# An antibody Fv against a DUF2093 domain-containing protein

A phenylalanine is the only aromatic residue in the site considered here, a patch of strands and loops on a DUF2093 domain-containing protein from Alphaproteobacteria. Around it lie several prolines, a leucine, a lysine and an arginine. The structures and binding effects described below were all computed, and none was measured.

Target sequence: MTSVPSPATLHYGDGEFAVLKPGPFVLCAVSGRPIPLEILRYWSVEHQEPYFSPAEALSRMVDQ

Starting antibody Fv: VH: EVQLQQSGAELVRAGSSVKMSCKASGYTFTDFVMNWVKQRPGQGLEWIGYINPFDGTAKYNEKFKGKTTLTVDKSSSTAYMQLRSLTSEDSAVYFCARMVYDEFATFLDYWGQGTTLTVSS VL: DISMTQGTSSLSARLGDRVTISCRASQDIDGFLNWYQQKPDGTVSLLIYYASNLASGVPSRFSGSGSGTDYSLTISTLEQEDIATYFCQQRLDLPYTFGGGTKLEIK

Predicted starting complex, target first:
Amino acid sequence: MTSVPSPATLHYGDGEFAVLKPGPFVLCAVSGRPIPLEILRYWSVEHQEPYFSPAEALSRMVDQ
Amino acid sequence: EVQLQQSGAELVRAGSSVKMSCKASGYTFTDFVMNWVKQRPGQGLEWIGYINPFDGTAKYNEKFKGKTTLTVDKSSSTAYMQLRSLTSEDSAVYFCARMVYDEFATFLDYWGQGTTLTVSS
Amino acid sequence: DISMTQGTSSLSARLGDRVTISCRASQDIDGFLNWYQQKPDGTVSLLIYYASNLASGVPSRFSGSGSGTDYSLTISTLEQEDIATYFCQQRLDLPYTFGGGTKLEIK
Repeated sequence: MTSVPSPATLHYGDGEFAVLKPGPFVLCAVSGRPIPLEILRYWSVEHQEPYFSPAEALSRMVDQ
Repeated sequence: EVQLQQSGAELVRAGSSVKMSCKASGYTFTDFVMNWVKQRPGQGLEWIGYINPFDGTAKYNEKFKGKTTLTVDKSSSTAYMQLRSLTSEDSAVYFCARMVYDEFATFLDYWGQGTTLTVSS
Repeated sequence: DISMTQGTSSLSARLGDRVTISCRASQDIDGFLNWYQQKPDGTVSLLIYYASNLASGVPSRFSGSGSGTDYSLTISTLEQEDIATYFCQQRLDLPYTFGGGTKLEIK
């Protein structure tokens, strides 16, 4: 059985996220880099989008 | 077998719009992000954007925002790209390509055959 | 934007030659670089992903190497079917960008 290489769909909350559709990763909204769910730590609840690192999260705040 | 069948060549007038298609077969359409790529004659490749066919969420190269709209039809396993306000700069071959994730990397493993767009004045 | 430079737009080599195609990024891309082949009929296929991983079905004469800003695609023994244009692409940061391509011809 091959692992499905599809992105997850998440709902981002304060301090946690809920899985709406299973998948091994999400795509960083700033860089487009894949973020494995096990290392996902940064996201915007307001924009419902994930970030690869604090640098991308800060970039989103400054540019948006 | 995985196939991406793109719609046929288009000859359109400047100022108009065109919508081209990319029909997927041989895999679960909603499981793979679809990318679109532009190639002008004698020039390299430009990434246009991608769309997640599961929920229709799209991300665009800023250069193509306002020019392009990416959509999908899940029931027919087809991705669409619309180009508006056509100019001669839009004359190109356009590819759809399936995105795969492996070991922290993404890449485009299967490409459609390309759709040639010619914009006439 | 991260720009990708393929310093040679056209390269001529003989059958059996070892051929190396270079790609340089404007910043460190940490190995997030892929190589694609476009045949003369326009068909495009994946060769290498994440700098050095050979895609399924690609002959072992192809290899990828490099790190940081400098990457290479090598064909150990050039064959007729390798006549094509080769493109690198970075995927570290949006927009994903391609090099300008290197057209490989037999002399």

Residues are numbered sequentially along each chain, without an antibody numbering scheme. In the starting model, the heavy chain covered target F25, L27 and the neighboring prolines, while the light chain met target S31, G32 and R33. Each mutant was built on the current lead, initially the starting design, and compared with it.

## The heavy-chain loops and CDR-L3

Heavy D31→E + heavy Y101→N + light D93→E was predicted to impair binding. Heavy Y101, in CDR-H3, had rested against target P5, P24, F25 and P34, while the two aspartates had touched target S6 and S31, respectively. The mutant could not be placed reliably. Replacing a broad ring with a small amide plausibly removed nonpolar contact, although the mutations were not separated.

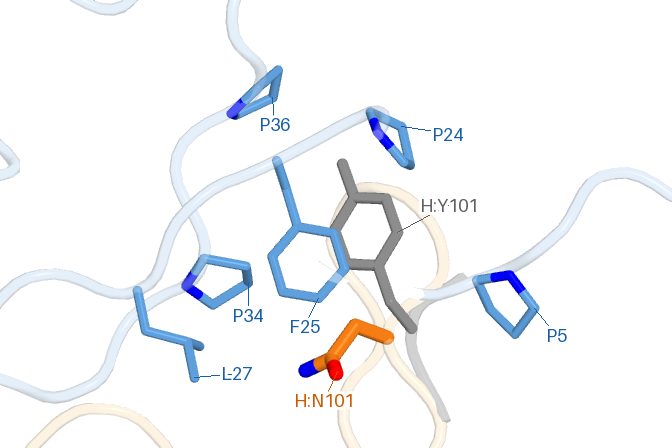
Heavy Y101→N laid onto the earlier pose near target P24, F25 and P34, with the old side chain gray, the new one orange and target residues blue. Here and below, any dashes link polar atoms that lie close in one sampled model; some don't hold up in repeat predictions, and the text doesn't count them.

Heavy D31→Q + light D93→R also ranked lower. Both mutations removed a negative charge, beside target S6 and S31 respectively, and no dependable complex emerged. With K21 and R33 in the target site, a more positive binder may have been a poorer electrostatic match.

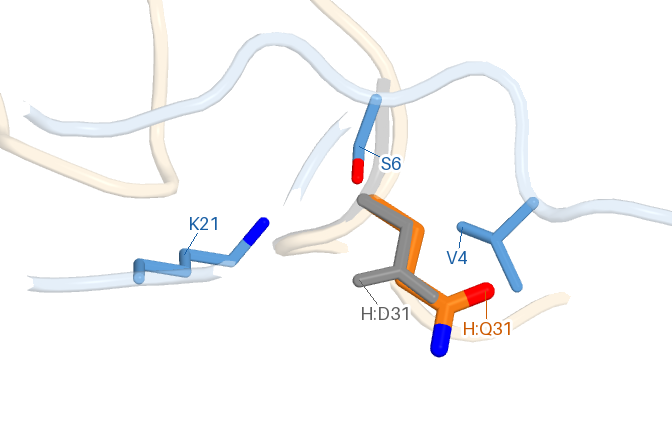
Heavy D31→Q laid onto the earlier pose near target V4, S6 and K21.

The calculation disfavored heavy D55→Y + light L94→P. Heavy D55 had only grazed target T9, but light L94 had lain against target S31 and G32 and shared a main-chain hydrogen bond with S31. Proline lacks an amide hydrogen and restricts the backbone, so it may have disturbed that pairing. The mutant's pose was too uncertain to confirm this.

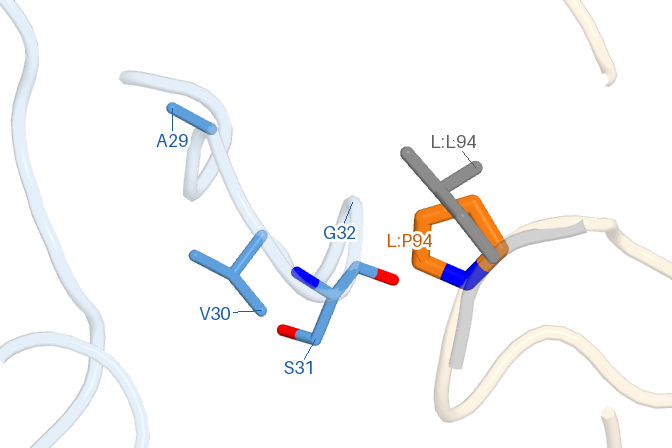
Light L94→P laid onto the earlier pose beside target V30, S31 and G32.

Heavy F54→L + heavy V100→I + heavy Y101→I was predicted to be harmful. Heavy F54 had contacted target T9 and K21, and heavy V100 had brushed target P5. No reliable pose was found. All the replacements were hydrophobic, suggesting that hydrophobicity alone was insufficient, perhaps because isoleucine could not span the prolines and phenylalanine that heavy Y101 had covered.

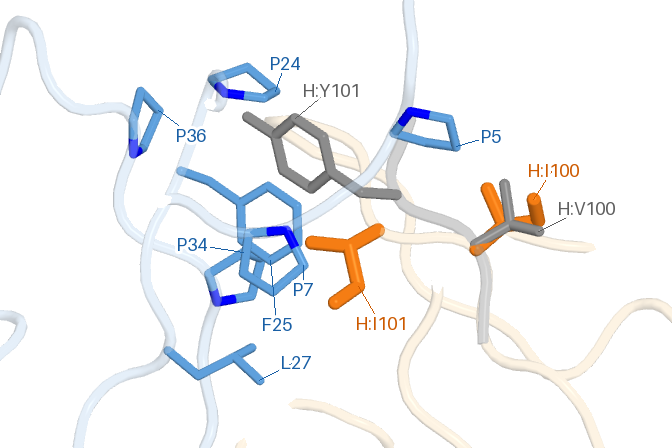
Heavy Y101→I + heavy V100→I laid onto the earlier pose near target P5, P24, F25 and P34.

## The target surfaces around S31 and K21

Light F32→H + light L94→F was predicted to improve binding greatly, and this mutant became the current lead. Light F94 kept the main-chain hydrogen bond and the contacts with target S31 and G32, and additionally reached target V30. Light H32 made only slight contact with target R33, against which the phenylalanine had rested. Wider nonpolar coverage by light F94 was the likelier explanation, though the histidine may have contributed.

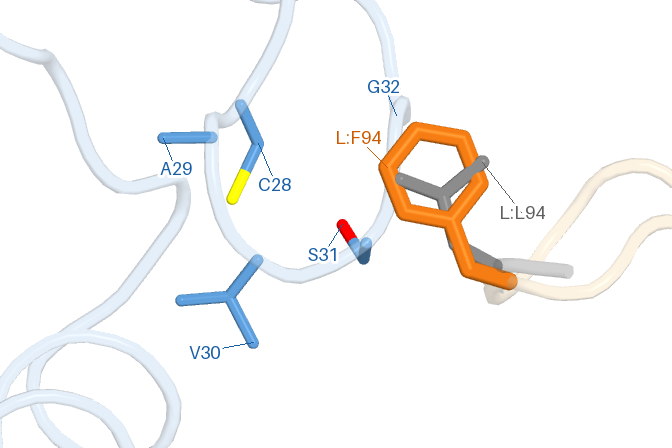
Light L94→F beside target V30, S31 and G32.

Heavy F54→E + light D93→E was predicted to be tolerated, ranking about level with the current lead, and was not retained. Heavy E54 preserved contact with target K21 and added a salt bridge, while light E93 still touched target S31. Nearby, heavy V33 met target P7, the backbone of heavy T30 hydrogen-bonded to target K21, and heavy D31 traded packing on target S6 for a backbone hydrogen bond. These additions brought no net predicted gain, possibly because burying polar groups carries its own cost.

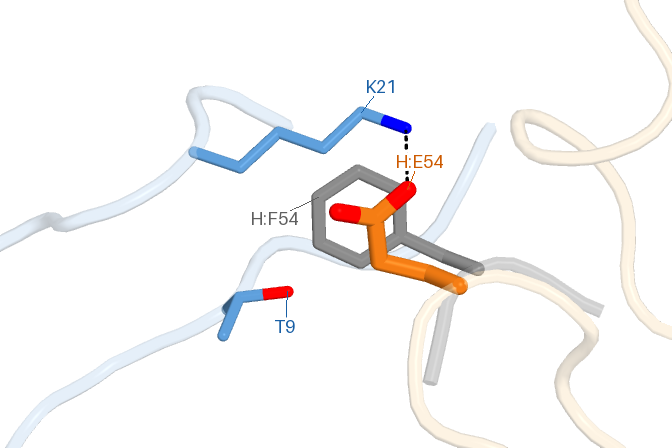
Heavy F54→E near target T9 and K21.

Heavy D31→I + heavy E103→Y ranked far lower. In the current lead, heavy D31 lay against target V4 and S6 and formed a salt bridge with target K21. Isoleucine could not make that bridge and held no consistent contact. Heavy Y103 reached target P34, whereas the glutamate had made no lasting contact, but the antibody adopted a different pose. The lost charge pair may have helped to orient it.

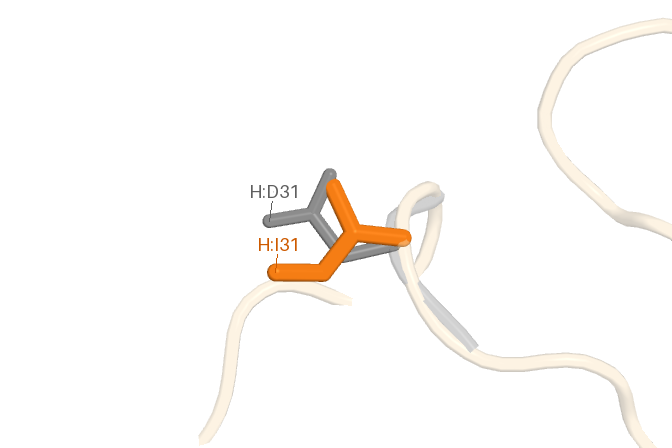
Heavy D31→I, with the old binder laid onto the new pose and no target residue near enough to draw.

## The center of the site around target L27

Heavy M99→D + heavy F104→L + light Y96→T was predicted to be severely damaging. Heavy M99 had packed against target L27, heavy F104 had skimmed target P34, and light Y96 had both covered target G32 and hydrogen-bonded to its backbone. The mutant had no trustworthy pose. A carboxylate would be poorly suited to a leucine surface, and threonine was probably too short to replace the tyrosine.

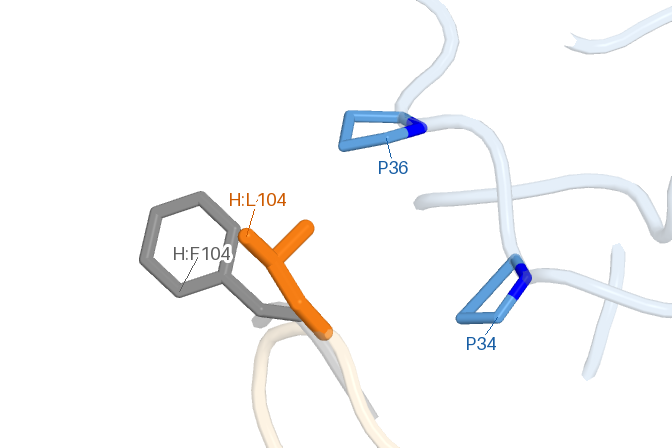
Heavy F104→L near target P34 and P36.

The calculation strongly disfavored heavy Y50→T + heavy T106→A + light D30→S, for which the binding mode was unresolved. Each mutation shortened a contacting side chain: heavy Y50 had met target L27, heavy T106 had met target P34, and light D30 had formed a salt bridge with target R33. Lost packing, the lost charge, or both could account for the result.

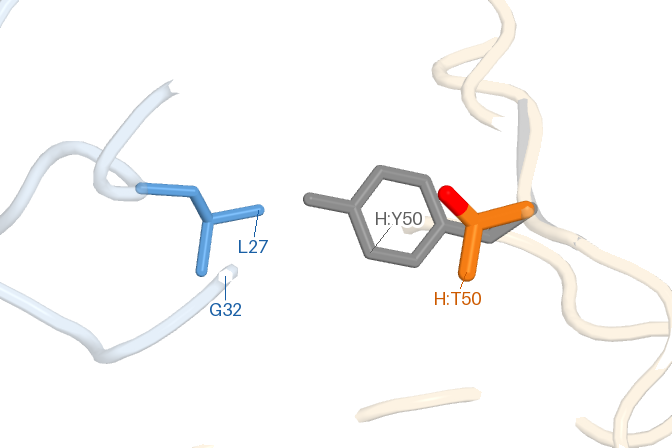
Heavy Y50→T laid onto the earlier pose near target L27 and G32.

Heavy D31→E + heavy Y50→L + light D93→T was predicted to impair binding sharply, again without a credible pose. Glutamate kept the charge that paired with target K21 but changed its reach, leucine removed the ring over target L27, and threonine removed the charge beside target S31. Heavy D31→E and replacement of heavy Y50 had each appeared in an earlier lower-ranking mutant, so either could have been responsible.

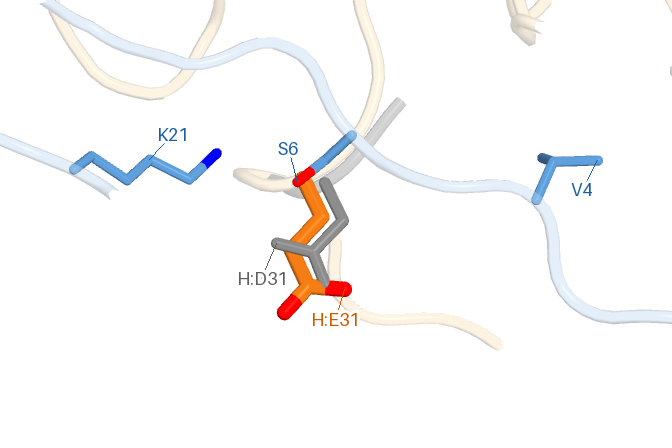
Heavy D31→E near target V4, S6 and K21.

## CDR-H3 and CDR-L3

Heavy D102→E + light D93→E was predicted to be advantageous, and both mutations were carried forward. Neither aspartate nor glutamate at heavy position 102 contacted the target consistently, and light E93 touched target S31 more lightly than its predecessor. The contacts therefore did not explain the gain. Both mutations preserved negative charge while lengthening the side chain.

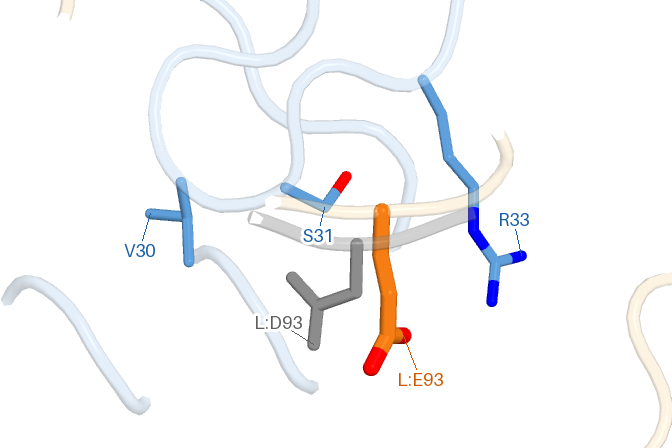
Light D93→E near target V30, S31 and R33.

Heavy T106→I + light F94→I ranked much lower. Heavy I106 still contacted target P34. Light I94 kept the hydrogen bond and packing with target S31 but lost target V30 and G32. Packing of heavy K59 on target A29 and of heavy M99 on target F25 also disappeared. The main-chain bond was apparently not enough, and the reach of the phenyl ring seemed to matter.

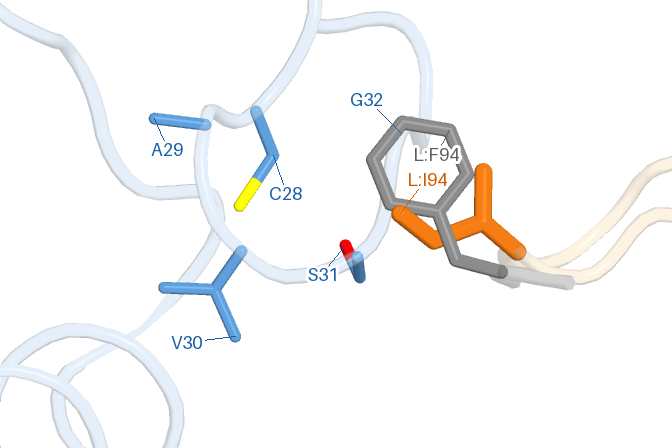
Light F94→I beside target V30, S31 and G32.

Heavy Y101→V + light Y96→N was predicted to be very harmful. Heavy V101 retained target F25 and P34 but no longer reached P24, and light N96 lost both the hydrogen bond and the packing at target G32. Although heavy V100 gained contact with target V4, heavy Y50, F54 and M99 parted from target L27, T9 and F25, respectively. These wider losses suggested that one or both tyrosines helped to seat neighboring loops.

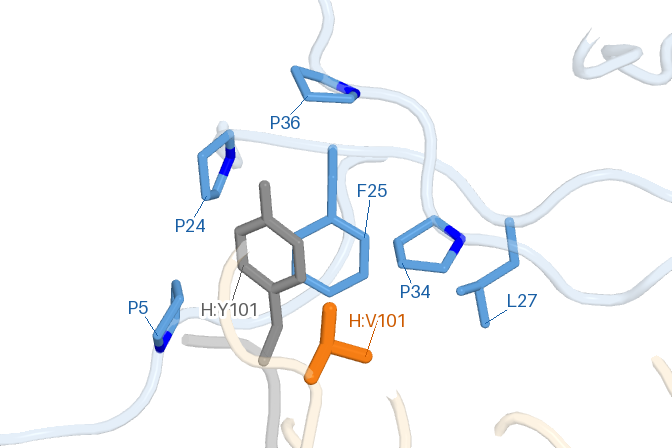
Heavy Y101→V near target P24, F25 and P34.

## CDR-H2 and the flanks of the interface

Heavy F54→E + heavy V100→T + heavy F104→V was favored by the calculation and became the current lead. Heavy E54 gave up target T9 but kept contact with target K21 and formed a salt bridge to it. Heavy T100 now brushed target P5, and heavy V104 only skimmed target P34 and P36, where the phenylalanine had rested on P36.

Elsewhere, heavy F32 met target P5, heavy T106 met target F25 and light H32 met target P34, while heavy D31 lost its packing on target S6. The same salt bridge had appeared earlier without a net gain, so the improvement may have depended on repacking around CDR-H3.

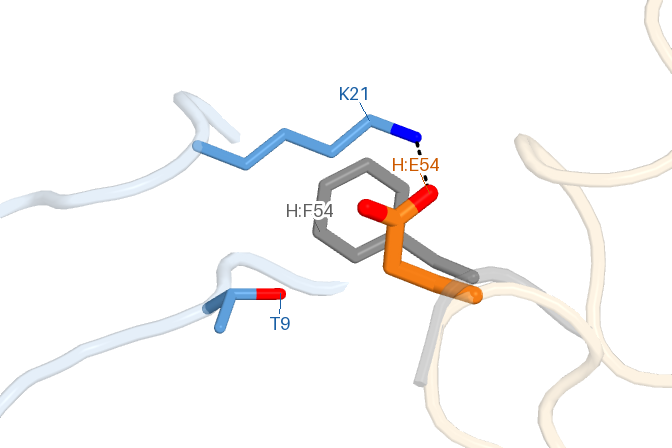
Heavy F54→E beside target T9 and K21.

Heavy E54→Y + light E93→D + light F94→I was predicted to be highly damaging. Heavy Y54 reached target T9 and stayed against target K21, but without the salt bridge. Light D93 exchanged contact with target S31 for a salt bridge to target R33, and light I94 again lost target V30 and G32. The pose shifted, breaking the backbone hydrogen bond from heavy T30 to target K21 and the packing of heavy K59 on target A29 and heavy T106 on target F25. The new charge pair evidently did not compensate.

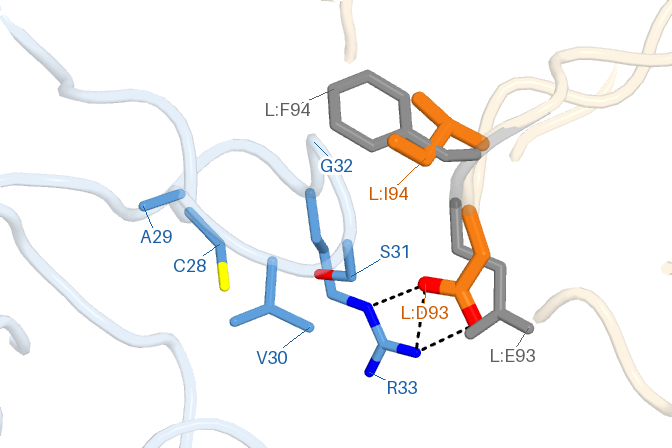
Light F94→I + light E93→D near target V30, S31, G32 and R33.

## The interface as a whole

The best design combined heavy F54→E + V100→T + D102→E + F104→V with light F32→H + D93→E + L94→F. It ranked far higher than the starting design, and its interface was predicted with confidence.

Final antibody Fv: VH: EVQLQQSGAELVRAGSSVKMSCKASGYTFTDFVMNWVKQRPGQGLEWIGYINPEDGTAKYNEKFKGKTTLTVDKSSSTAYMQLRSLTSEDSAVYFCARMTYEEVATFLDYWGQGTTLTVSS VL: DISMTQGTSSLSARLGDRVTISCRASQDIDGHLNWYQQKPDGTVSLLIYYASNLASGVPSRFSGSGSGTDYSLTISTLEQEDIATYFCQQRLEFPYTFGGGTKLEIK

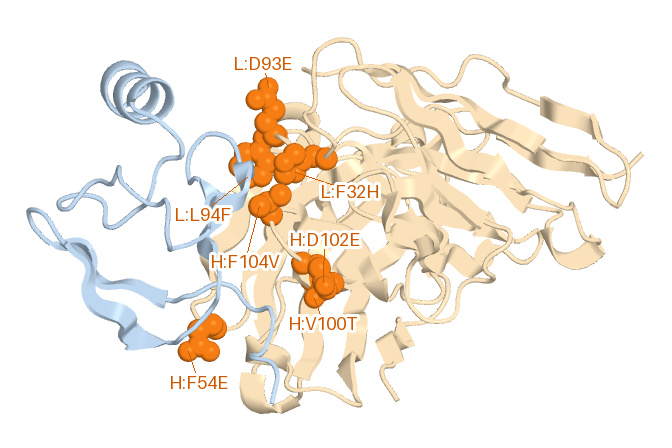
The final complex, with the target pale blue, the binder pale orange and side chains that differ from the start shown as orange spheres.

Because mutations were always made in groups, the preferences at individual positions remain inferences. Over the nonpolar center, the predictions favor tyrosine at heavy 101 against target P24 and F25, tyrosine at heavy 50 against target L27, and methionine at heavy 99 against both F25 and L27. Along target V30 to G32, they favor phenylalanine at light 94, with its main-chain hydrogen bond intact, and tyrosine at light 96 to reach the backbone of target G32.

At the edges, the predictions favor acidic residues: aspartate at heavy 31 and glutamate at heavy 54 around target K21, and glutamate at light 93 beside target S31. They disfavor designs that shrink the tyrosines at heavy 50, heavy 101 or light 96, place proline or isoleucine at light 94, put a charge at heavy 99, or replace heavy D31. Added salt bridges did not reliably raise the ranking, and the best predicted binding came with the central aromatic contacts preserved.